Client: Which surface of the target, a DUF4162 domain-containing protein, does this 65-residue minibinder cover?

Target: MIILDEPTVAVDPQSRNRILEGIQELNRQGATIVYTSHYMEEVEQICSRIAIMDHGRSIAVGTKEQLTGMIKTGEKVTIEAVVLSEEQLAGIRELPHVFAVDYQNDILTVQCTEARHNLVRILHCLEEQGTAFGRVYSELPTLNDVFLEITGKQLRD

Starting binder: MWPYFEFLKAPGKPDIFAIIYGGEDREDIKKLFKWLSENIGNVKLVSTPDPKDVDEFIEEILKAN

Predicted complex (target, then binder):
């Protein structure tokens, strides 16, 4: 068993990738790896199981899929939109499966429970009010979403 | 503390396991690693590298199987 304490902190992206490749190589050679990170994207990329610790306790353990399946968020929709009115935002908050709406710096972020056509409903609402919007994307919940929803804390770096 | 992490003791296929935590739990992580080093055989703890020493760090972790 090899324990790595924050092995990728304060390194450039190329060095981080080399460290992650080294960890995966050790694992292929037969080593069990336990490591800590605040960078959830790399954890999601290389790790098979994750433990979330809060207040000195392991509060959730599982695969990425098991952990993301534990939370209310099933989909996050992000829309570049200029000049949304409070009436438009209220209309989005009223849509089925929507439980959180944030609009800052021309970025609309909508959190939904898992449902078919969440994105279509949001865009239809904006189109009915004649709203111009730019880039649109929908994504599955991440480990950052899990950590925030379970602990009420943000991971920042 | 150990009962919450006993899955690390179980023999099994080699795995890559992450612990994610808030900054206030840093001391509890250090206690966990010390406990693992004292209570599980064949544990190696490798320190966080200085950014200028990344190549040396990679060589060290590749030796630690």
């Amino acid at each position: 068993m090899i324990i790595l304490d924050e092995p990728t902190v304060a390194v450039d992206p190329q060095s981080r990738n080399r460290i992650l490749e080294g960890i995966q190589e050790l694992n292929r050679q037969g080593a069990t790896i336990v490591y800590t990170s605040h960078y959830m994207e790399e954890v999601e990329q290389i790790c098979s199981r994750i433990a979330i610790m809060d207040h000195g306790r392991s509060i959730a353990v599982g695969t990425k899929e098991q952990l993301t399946g534990m939370i209310k968020t099933g989909e996050k929709v992000t829309i570049e939109a200029v000049v949304l009115s409070e009436e438009q935002l209220a209309g989005i908050r009223e849509l089925p499966h929507v439980f959180a709406v944030d609009y800052q710096n021309d970025i609309l972020t909508v959190q939904c429970t898992e449902a078919r056509h969440n994105l279509v409903r949001i865009l239809h609402c904006l189109e009915e009010q004649g709203t111009a919007f730019g880039r649109v994307y929908s994504e599955l919940p991440t480990l950052n979403d899990v950590f925030l929803e379970i602990t009420g804390k943000q991971l920042r770096d | 503390m150990w009962p919450y992490f006993e899955f690390l003791k179980a023999p099994g296929k080699p795995d890559i396991f992450a612990i994610i935590y808030g900054g206030e739990d840093r001391e509890d992580i250090k206690k966990l690693f010390k406990w693992l080093s004292e209570n599980i055989g064949n544990v190696k703890l490798v320190s966080t590298p200085d950014p200028k020493d990344v190549d040396e760090f990679i060589e060290e972790i590749l030796k630690a199987n």

Consultant: It covers several target strands and their flanking helices. The binder's first strand runs between target segments Ile33–Tyr35 and Arg49–Met53, its second pairs with Met1–Ile3, and its last helix lies along Ser15–Leu26. All structures and binding changes here are computed, not measured. Each mutant is compared with the reference, the best design so far. Edits are in the binder, and the residues they contact are the target's.

Client: What does I16Y/F33Y do? Ile16 nestles among Ile23, Ile33, Tyr35 and Ile46, while Phe33 rests on Ile3, Asp5 and Thr36.

Consultant: Predicted affinity decreases, and the mutant cannot be placed reliably. Tyrosine may crowd the first pocket or bury an unpaired hydroxyl at the second site; either edit could be responsible.

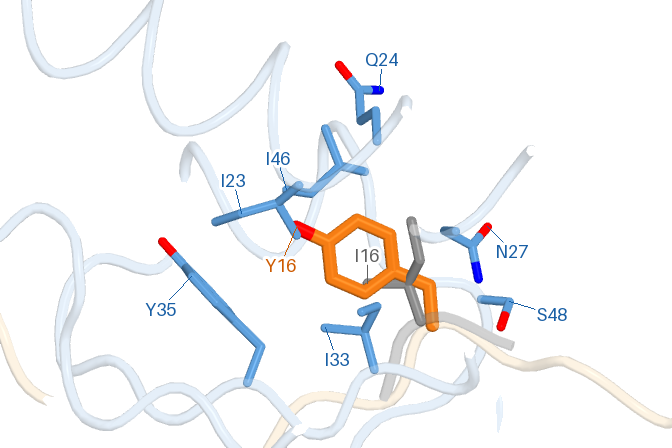
I16Y beside target Ile23, Ile33 and Tyr35, with the old side chain gray, the new one orange and target residues blue. In every panel, a dashed line is a polar contact in that particular model; a bond that most other predictions lack is treated as absent in the text.

Client: And F5Y/D25S/F33M? Phe5 touches Ala51, Met53 and Ser58, Asp25 hydrogen-bonds to the His55 and Gly56 backbone, and Phe33 covers Ile3, Asp5 and Thr36.

Consultant: These are predicted to be tolerated. Tyr5 and Ser25 largely disengage, but Met33 keeps the same partners, suggesting that position needs no aromatic ring.

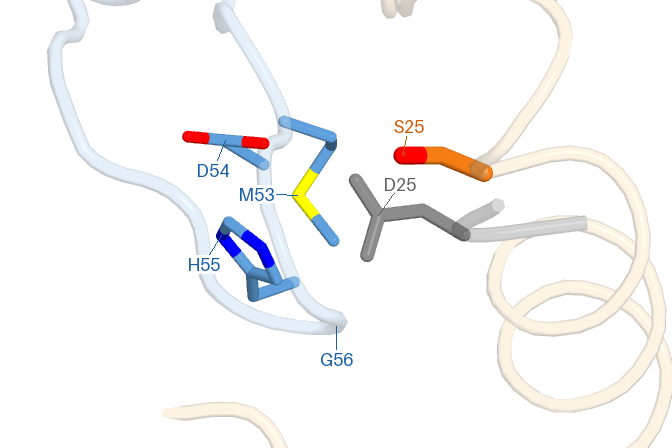
D25S near target Asp54, His55 and Gly56.

Client: Y21N/I29A? Tyr21 hydrogen-bonds to Glu6 and touches Thr36 and His38; Ile29 leans on Thr36 and Met53.

Consultant: The pair is predicted to be damaging, with no dependable binding geometry. Shrinking both side chains may leave a gap over Thr36.

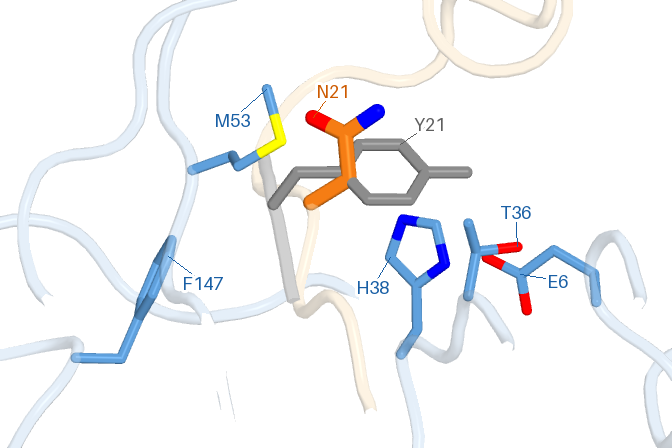
Y21N with target Glu6, Thr36 and His38.

Client: Y21Q/V43H/T48K changes that tyrosine again. Val43 touches Met1 and Ile3, and Thr48 bonds to the Asp5 and Glu6 backbone.

Consultant: Predicted affinity holds steady. Gln21 only grazes the target, His43 keeps Ile3, and Lys48 loses the bonds. The tyrosine looks dispensable, which casts suspicion, without proof, on I29A in the previous mutant.

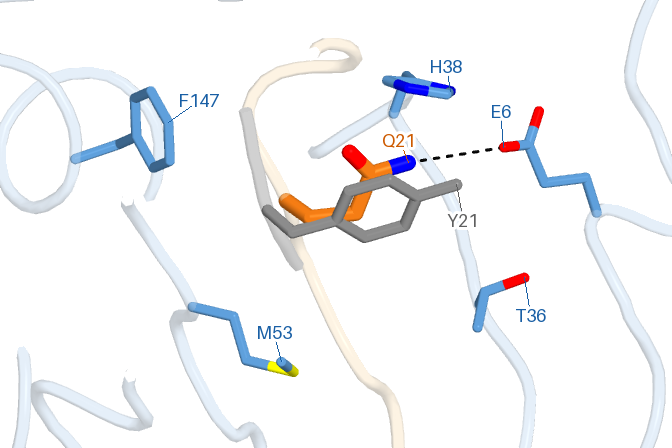
Y21Q with target Glu6, His38 and Met53.

Client: What about F33Q/L36K/K44E? Phe33 and Leu36 both cover Ile3, and Lys44 pairs its backbone with Met1 and Ile3.

Consultant: Predicted affinity decreases, and no trustworthy pose emerges. Polar side chains probably make a poor cover for the greasy Ile3, though the edits cannot be separated.

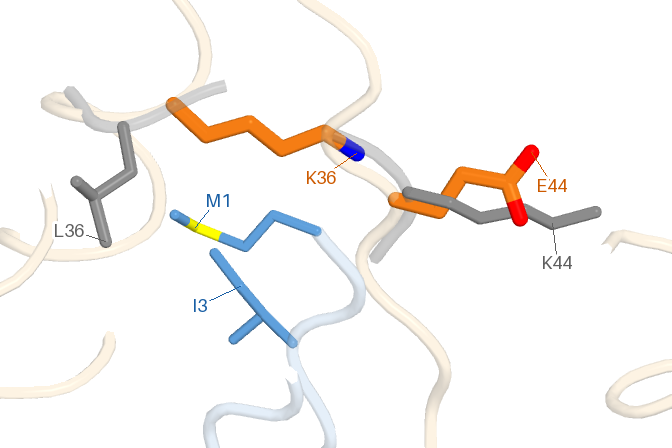
K44E and L36K beside target Met1 and Ile3.

Client: I16M/V43D? Ile16 fills its pocket by Ile23 and Ile33, and Val43 sits on Met1 and Ile3.

Consultant: The model predicts little change. Met16 retains much of the pocket, presumably because it is flexible and nonpolar. Asp43 gives up Ile3 but hydrogen-bonds to Met1.

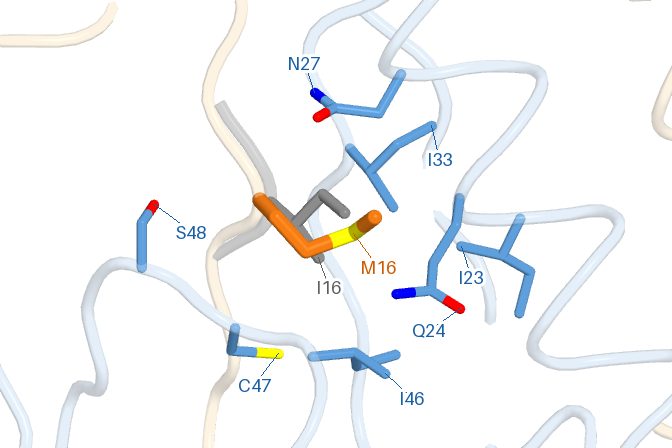
I16M among target Ile23, Asn27 and Ile33.

Client: Take L45F/V46Q/L62D. Leu45 touches Ile3, Val46 touches Leu4 and pairs with Ile3, and Leu62 meets Glu25.

Consultant: They are predicted to be tolerated. Phe45 also reaches Asp5, Gln46 extends the backbone pairing to Asp5, and Asp62 makes little contact. Such pairing can likely accommodate varied side chains.

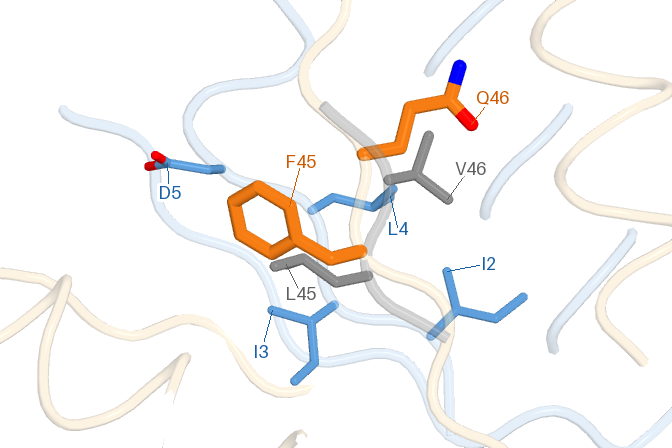
V46Q and L45F along target Ile3, Leu4 and Asp5.

Client: K13R/I20L/D55E? Lys13 brushes Thr32, Ile20 sits against Met40, Ile50, Ile52 and Phe147, and Asp55 forms a salt bridge with Arg18.

Consultant: Predicted affinity is essentially unchanged. Leu20 adds Val43 and Leu143, Glu55 keeps the bridge, and Arg13 finds no lasting partner. These conservative swaps seem to preserve the necessary chemistry.

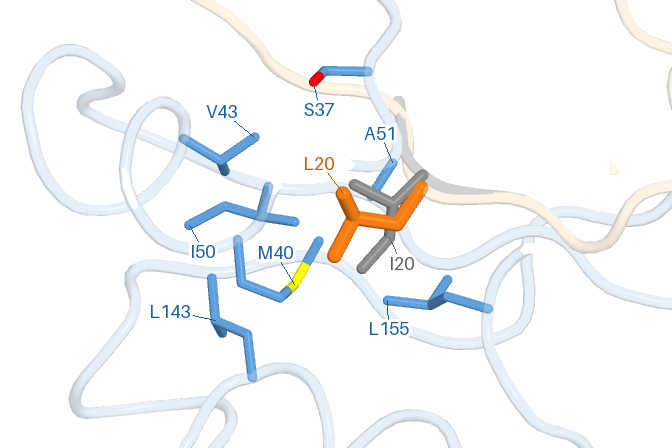
I20L among target Met40, Val43, Ile50 and Leu143.

Client: How does I19L/G22S/G23R fare? Ile19 touches Val34 and pairs with Tyr35, Gly22 skims Met53 and Phe147, and Gly23 has no stable contact.

Consultant: Predicted affinity increases, making this the new reference. Leu19 trades Val34 for Ala51, Ser22 hydrogen-bonds to Asp54, and Arg23 stays free. The added bond or the repacking may help, but neither is isolated.

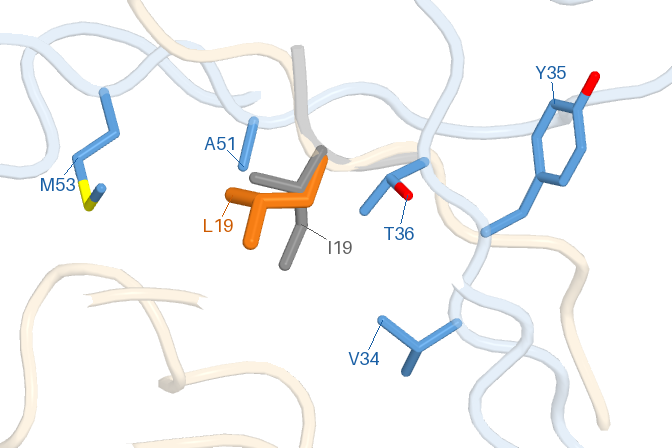
I19L near target Val34, Tyr35 and Ala51.

Client: G12R/P14G/A18G? Gly12 has no regular partner, Pro14 meets Asn27 and Gly30, and Ala18 touches Val43, Cys47 and Ile50.

Consultant: The combination is predicted to be advantageous and becomes the reference. Arg12 lies against Arg49 despite their like charges, Gly14 adds a backbone bond to Thr32, and Gly18 keeps only its pairing with Arg49 and Ala51. The glycines may let the strand settle better, though the contacts give no clear explanation.

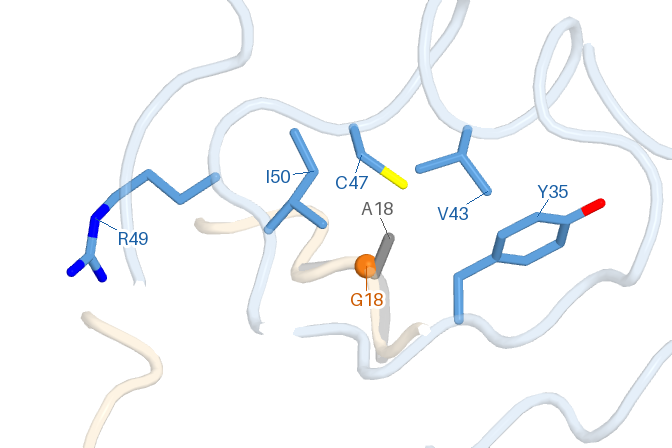
A18G near target Val43, Cys47 and Arg49.

Client: Next is P11I/D15E/F17K. Pro11 grazes Val34 and Arg49, Asp15 bonds to Ser48 and bridges to Arg49, and Phe17 lies on Arg49, Ile50, Ala51 and Val61.

Consultant: Predicted affinity stays level. Ile11 gains Met1 and Val34, and Glu15 keeps the aspartate's contacts. Lys17 loses the ring's packing and brings positive charge near Arg49, but retains the backbone pairing, which may matter more.

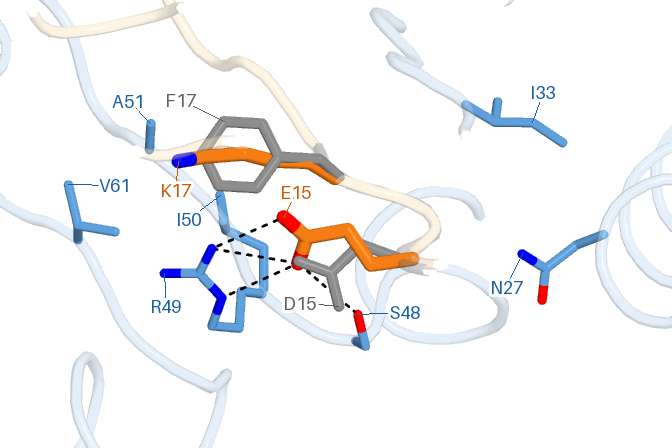
F17K and D15E near target Ser48, Arg49 and Val61.

Client: Y21V/L62I? Tyr21 now rests on Thr36, and Leu62 on Glu25.

Consultant: Both together are predicted to be tolerated. Val21 makes only glancing contact and Ile62 none that persists, so neither original side chain seems essential.

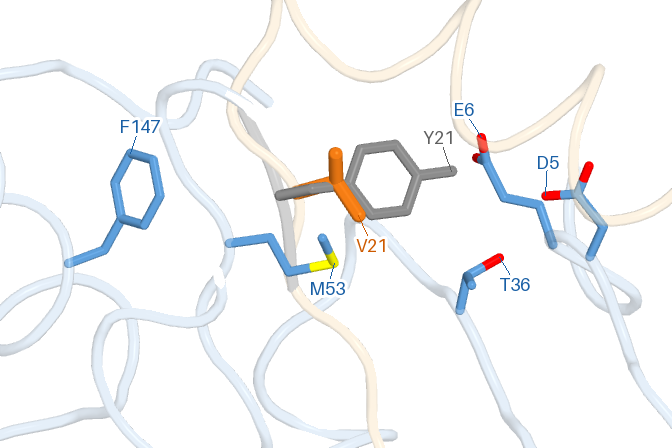
Y21V near target Thr36 and Met53.

Client: G14S/D25N/P49I? Gly14 bonds to Asn27 and Thr32, Asp25 to the His55 and Gly56 backbone, and Pro49 touches Pro7.

Consultant: There is no clear predicted change. Ser14 drops Thr32 and Asn25 loosens, while Ile49 adds Ile19 and a backbone bond to Pro7. Gains and losses may cancel.

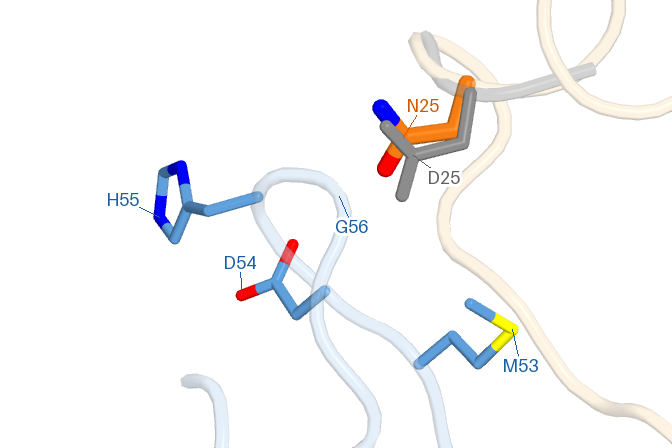
D25N beside target Asp54, His55 and Gly56.

Client: What of D15E/T48G? Asp15 engages Ile33, Ser48 and Arg49; Thr48 bonds to the Glu6 backbone and touches Val9.

Consultant: Predicted affinity increases, and the reference moves to this mutant. Glu15 keeps the same partners, Gly48 hardly meets the target, and the binder's Phe7 and Pro11 gain Val34. D15E brought no predicted gain in different company, so loop flexibility from glycine may contribute, but that is uncertain.

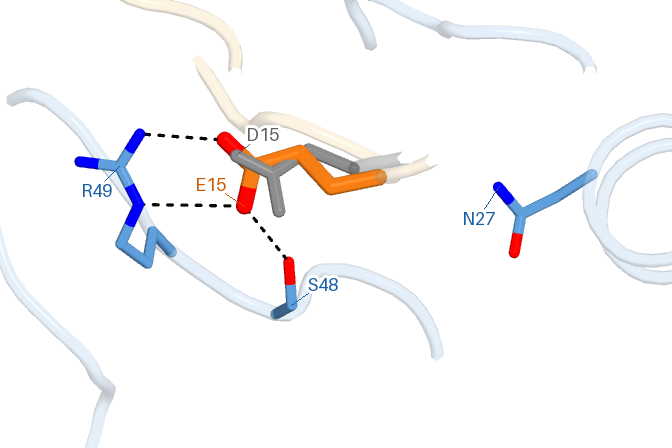
D15E with target Ser48 and Arg49.

Client: And E15D/L19F/P49G? Glu15 holds Ser48 and Arg49, Leu19 touches Thr36, Ala51 and Met53, and Pro49 now rests on Ile19.

Consultant: This set is predicted to be damaging. Asp15 keeps the salt bridge but loses Ser48, Phe19 retains the leucine's partners, and Gly49 leaves Ile19. Adjacent glycines could make the loop too loose, or the ring could strain the strand.

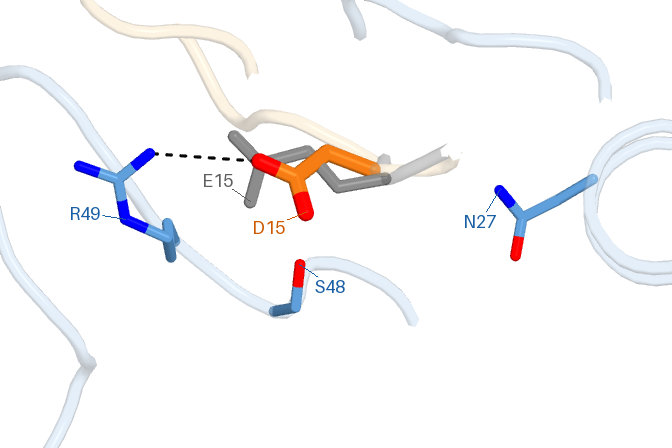
E15D with target Asn27, Ser48 and Arg49.

Client: L19S/E24D/L45P? Leu19 has those same partners, Glu24 bridges to Lys153, and Leu45 touches Ile3.

Consultant: Predicted affinity is about the same. Ser19 sheds Ala51 and Met53 but adds backbone pairing with Ser37, Asp24 switches to Arg156, and Pro45 keeps Ile3. The new pairing may offset the lost bulk.

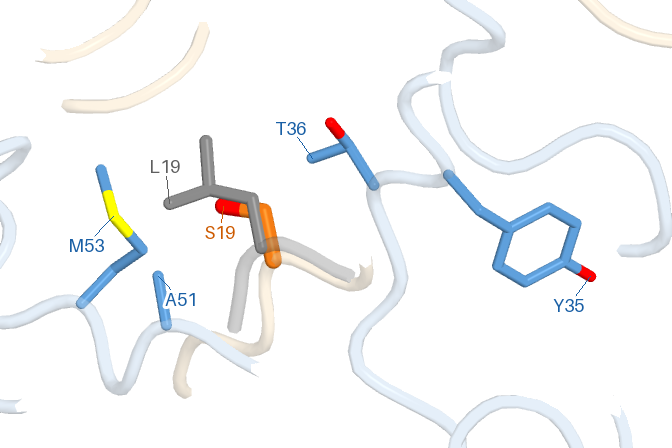
L19S near target Tyr35, Thr36 and Met53.

Client: P49Y/I58V? Both old residues touch the target's Ile19, and Ile58 also reaches Arg18.

Consultant: They are predicted to be tolerated. Tyr49 only skirts Asp5, Glu6 and Val9, while Val58 keeps Ile19, perhaps covering that helix well enough.

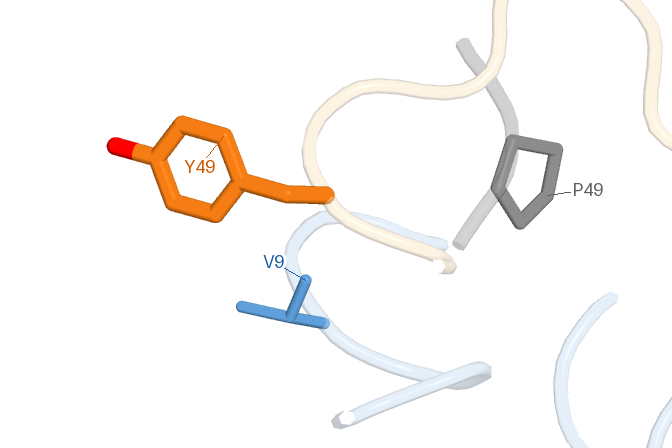
P49Y near target Val9, with the old binder laid onto the new pose.

Client: W2E/P11I? Trp2 has no consistent contact, and Pro11 touches Met1 and Val34.

Consultant: Predicted affinity barely moves. Glu2 is also unengaged and Ile11 makes only light contact, suggesting both positions are peripheral.

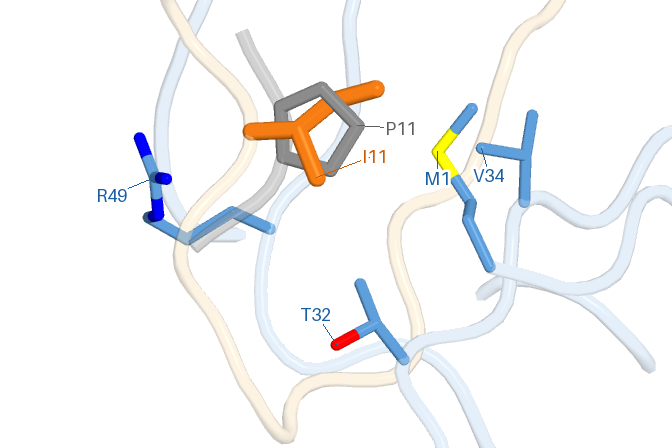
P11I near target Met1, Thr32 and Val34.

Client: S47R/I61L? Ser47 brushes Asp5, and Ile61 lies on Gly22 and Ile23.

Consultant: This pair is predicted to be advantageous and becomes the reference. Arg47 has no steady partner, while Leu61 shifts onto Ile23 and Leu26. A better nonpolar fit is plausible, although the edits are not tested apart.

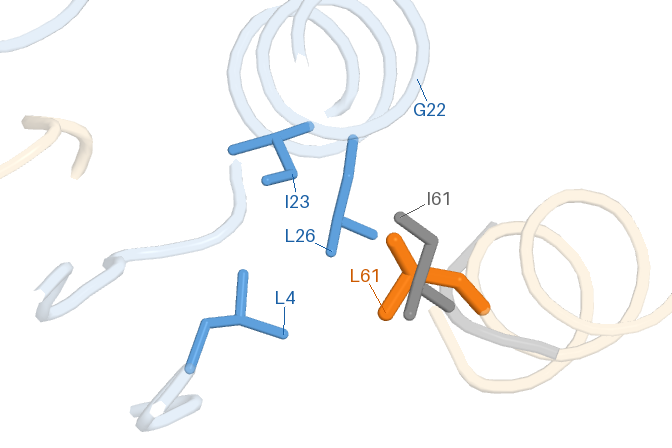
I61L against target Gly22, Ile23 and Leu26.

Client: Which design is best overall?

Consultant: That last mutant, with a confidently modelled interface and predicted affinity far above the start. It carries G12R/P14G/D15E/A18G/I19L/G22S/G23R/S47R/T48G/I61L.

Final binder: MWPYFEFLKAPRKGEIFGLIYSREDREDIKKLFKWLSENIGNVKLVRGPDPKDVDEFIEELLKAN

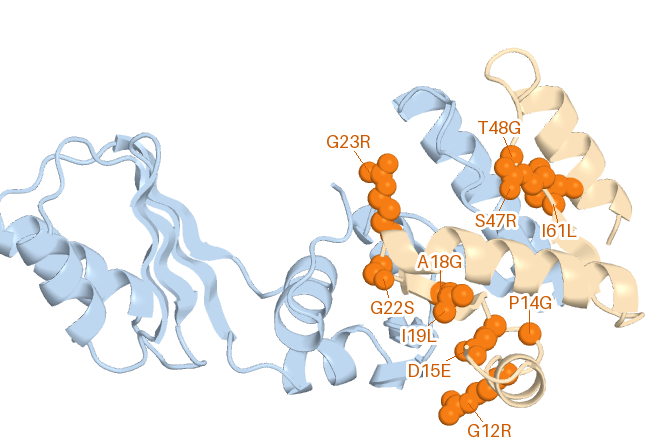
The whole final complex, target pale blue and binder pale orange, with side chains that differ from the start as orange spheres.

Client: So what does this target want from a binder?

Consultant: The predictions favor backbone pairing through binder positions 15–20 and 42–46, supported by nonpolar packing. That means isoleucine or methionine at 16, isoleucine or leucine at 20, phenylalanine or methionine at 33, and aliphatic side chains at 58 and 61 against the target helix. The best design also keeps acids at 15 and 55, facing the target's Arg49 and Arg18, has serine at 22 for its Asp54, and uses glycine at 14, 18 and 48. Binder positions 2, 21 and 62 look permissive.

The predictions disfavor tyrosines together at 16 and 33, polar replacements over the target's Ile3 at 33 and 36, shrinking 21 and 29 together, and E15D/L19F/P49G. Each warning comes from combined edits, so it applies most firmly to the combination.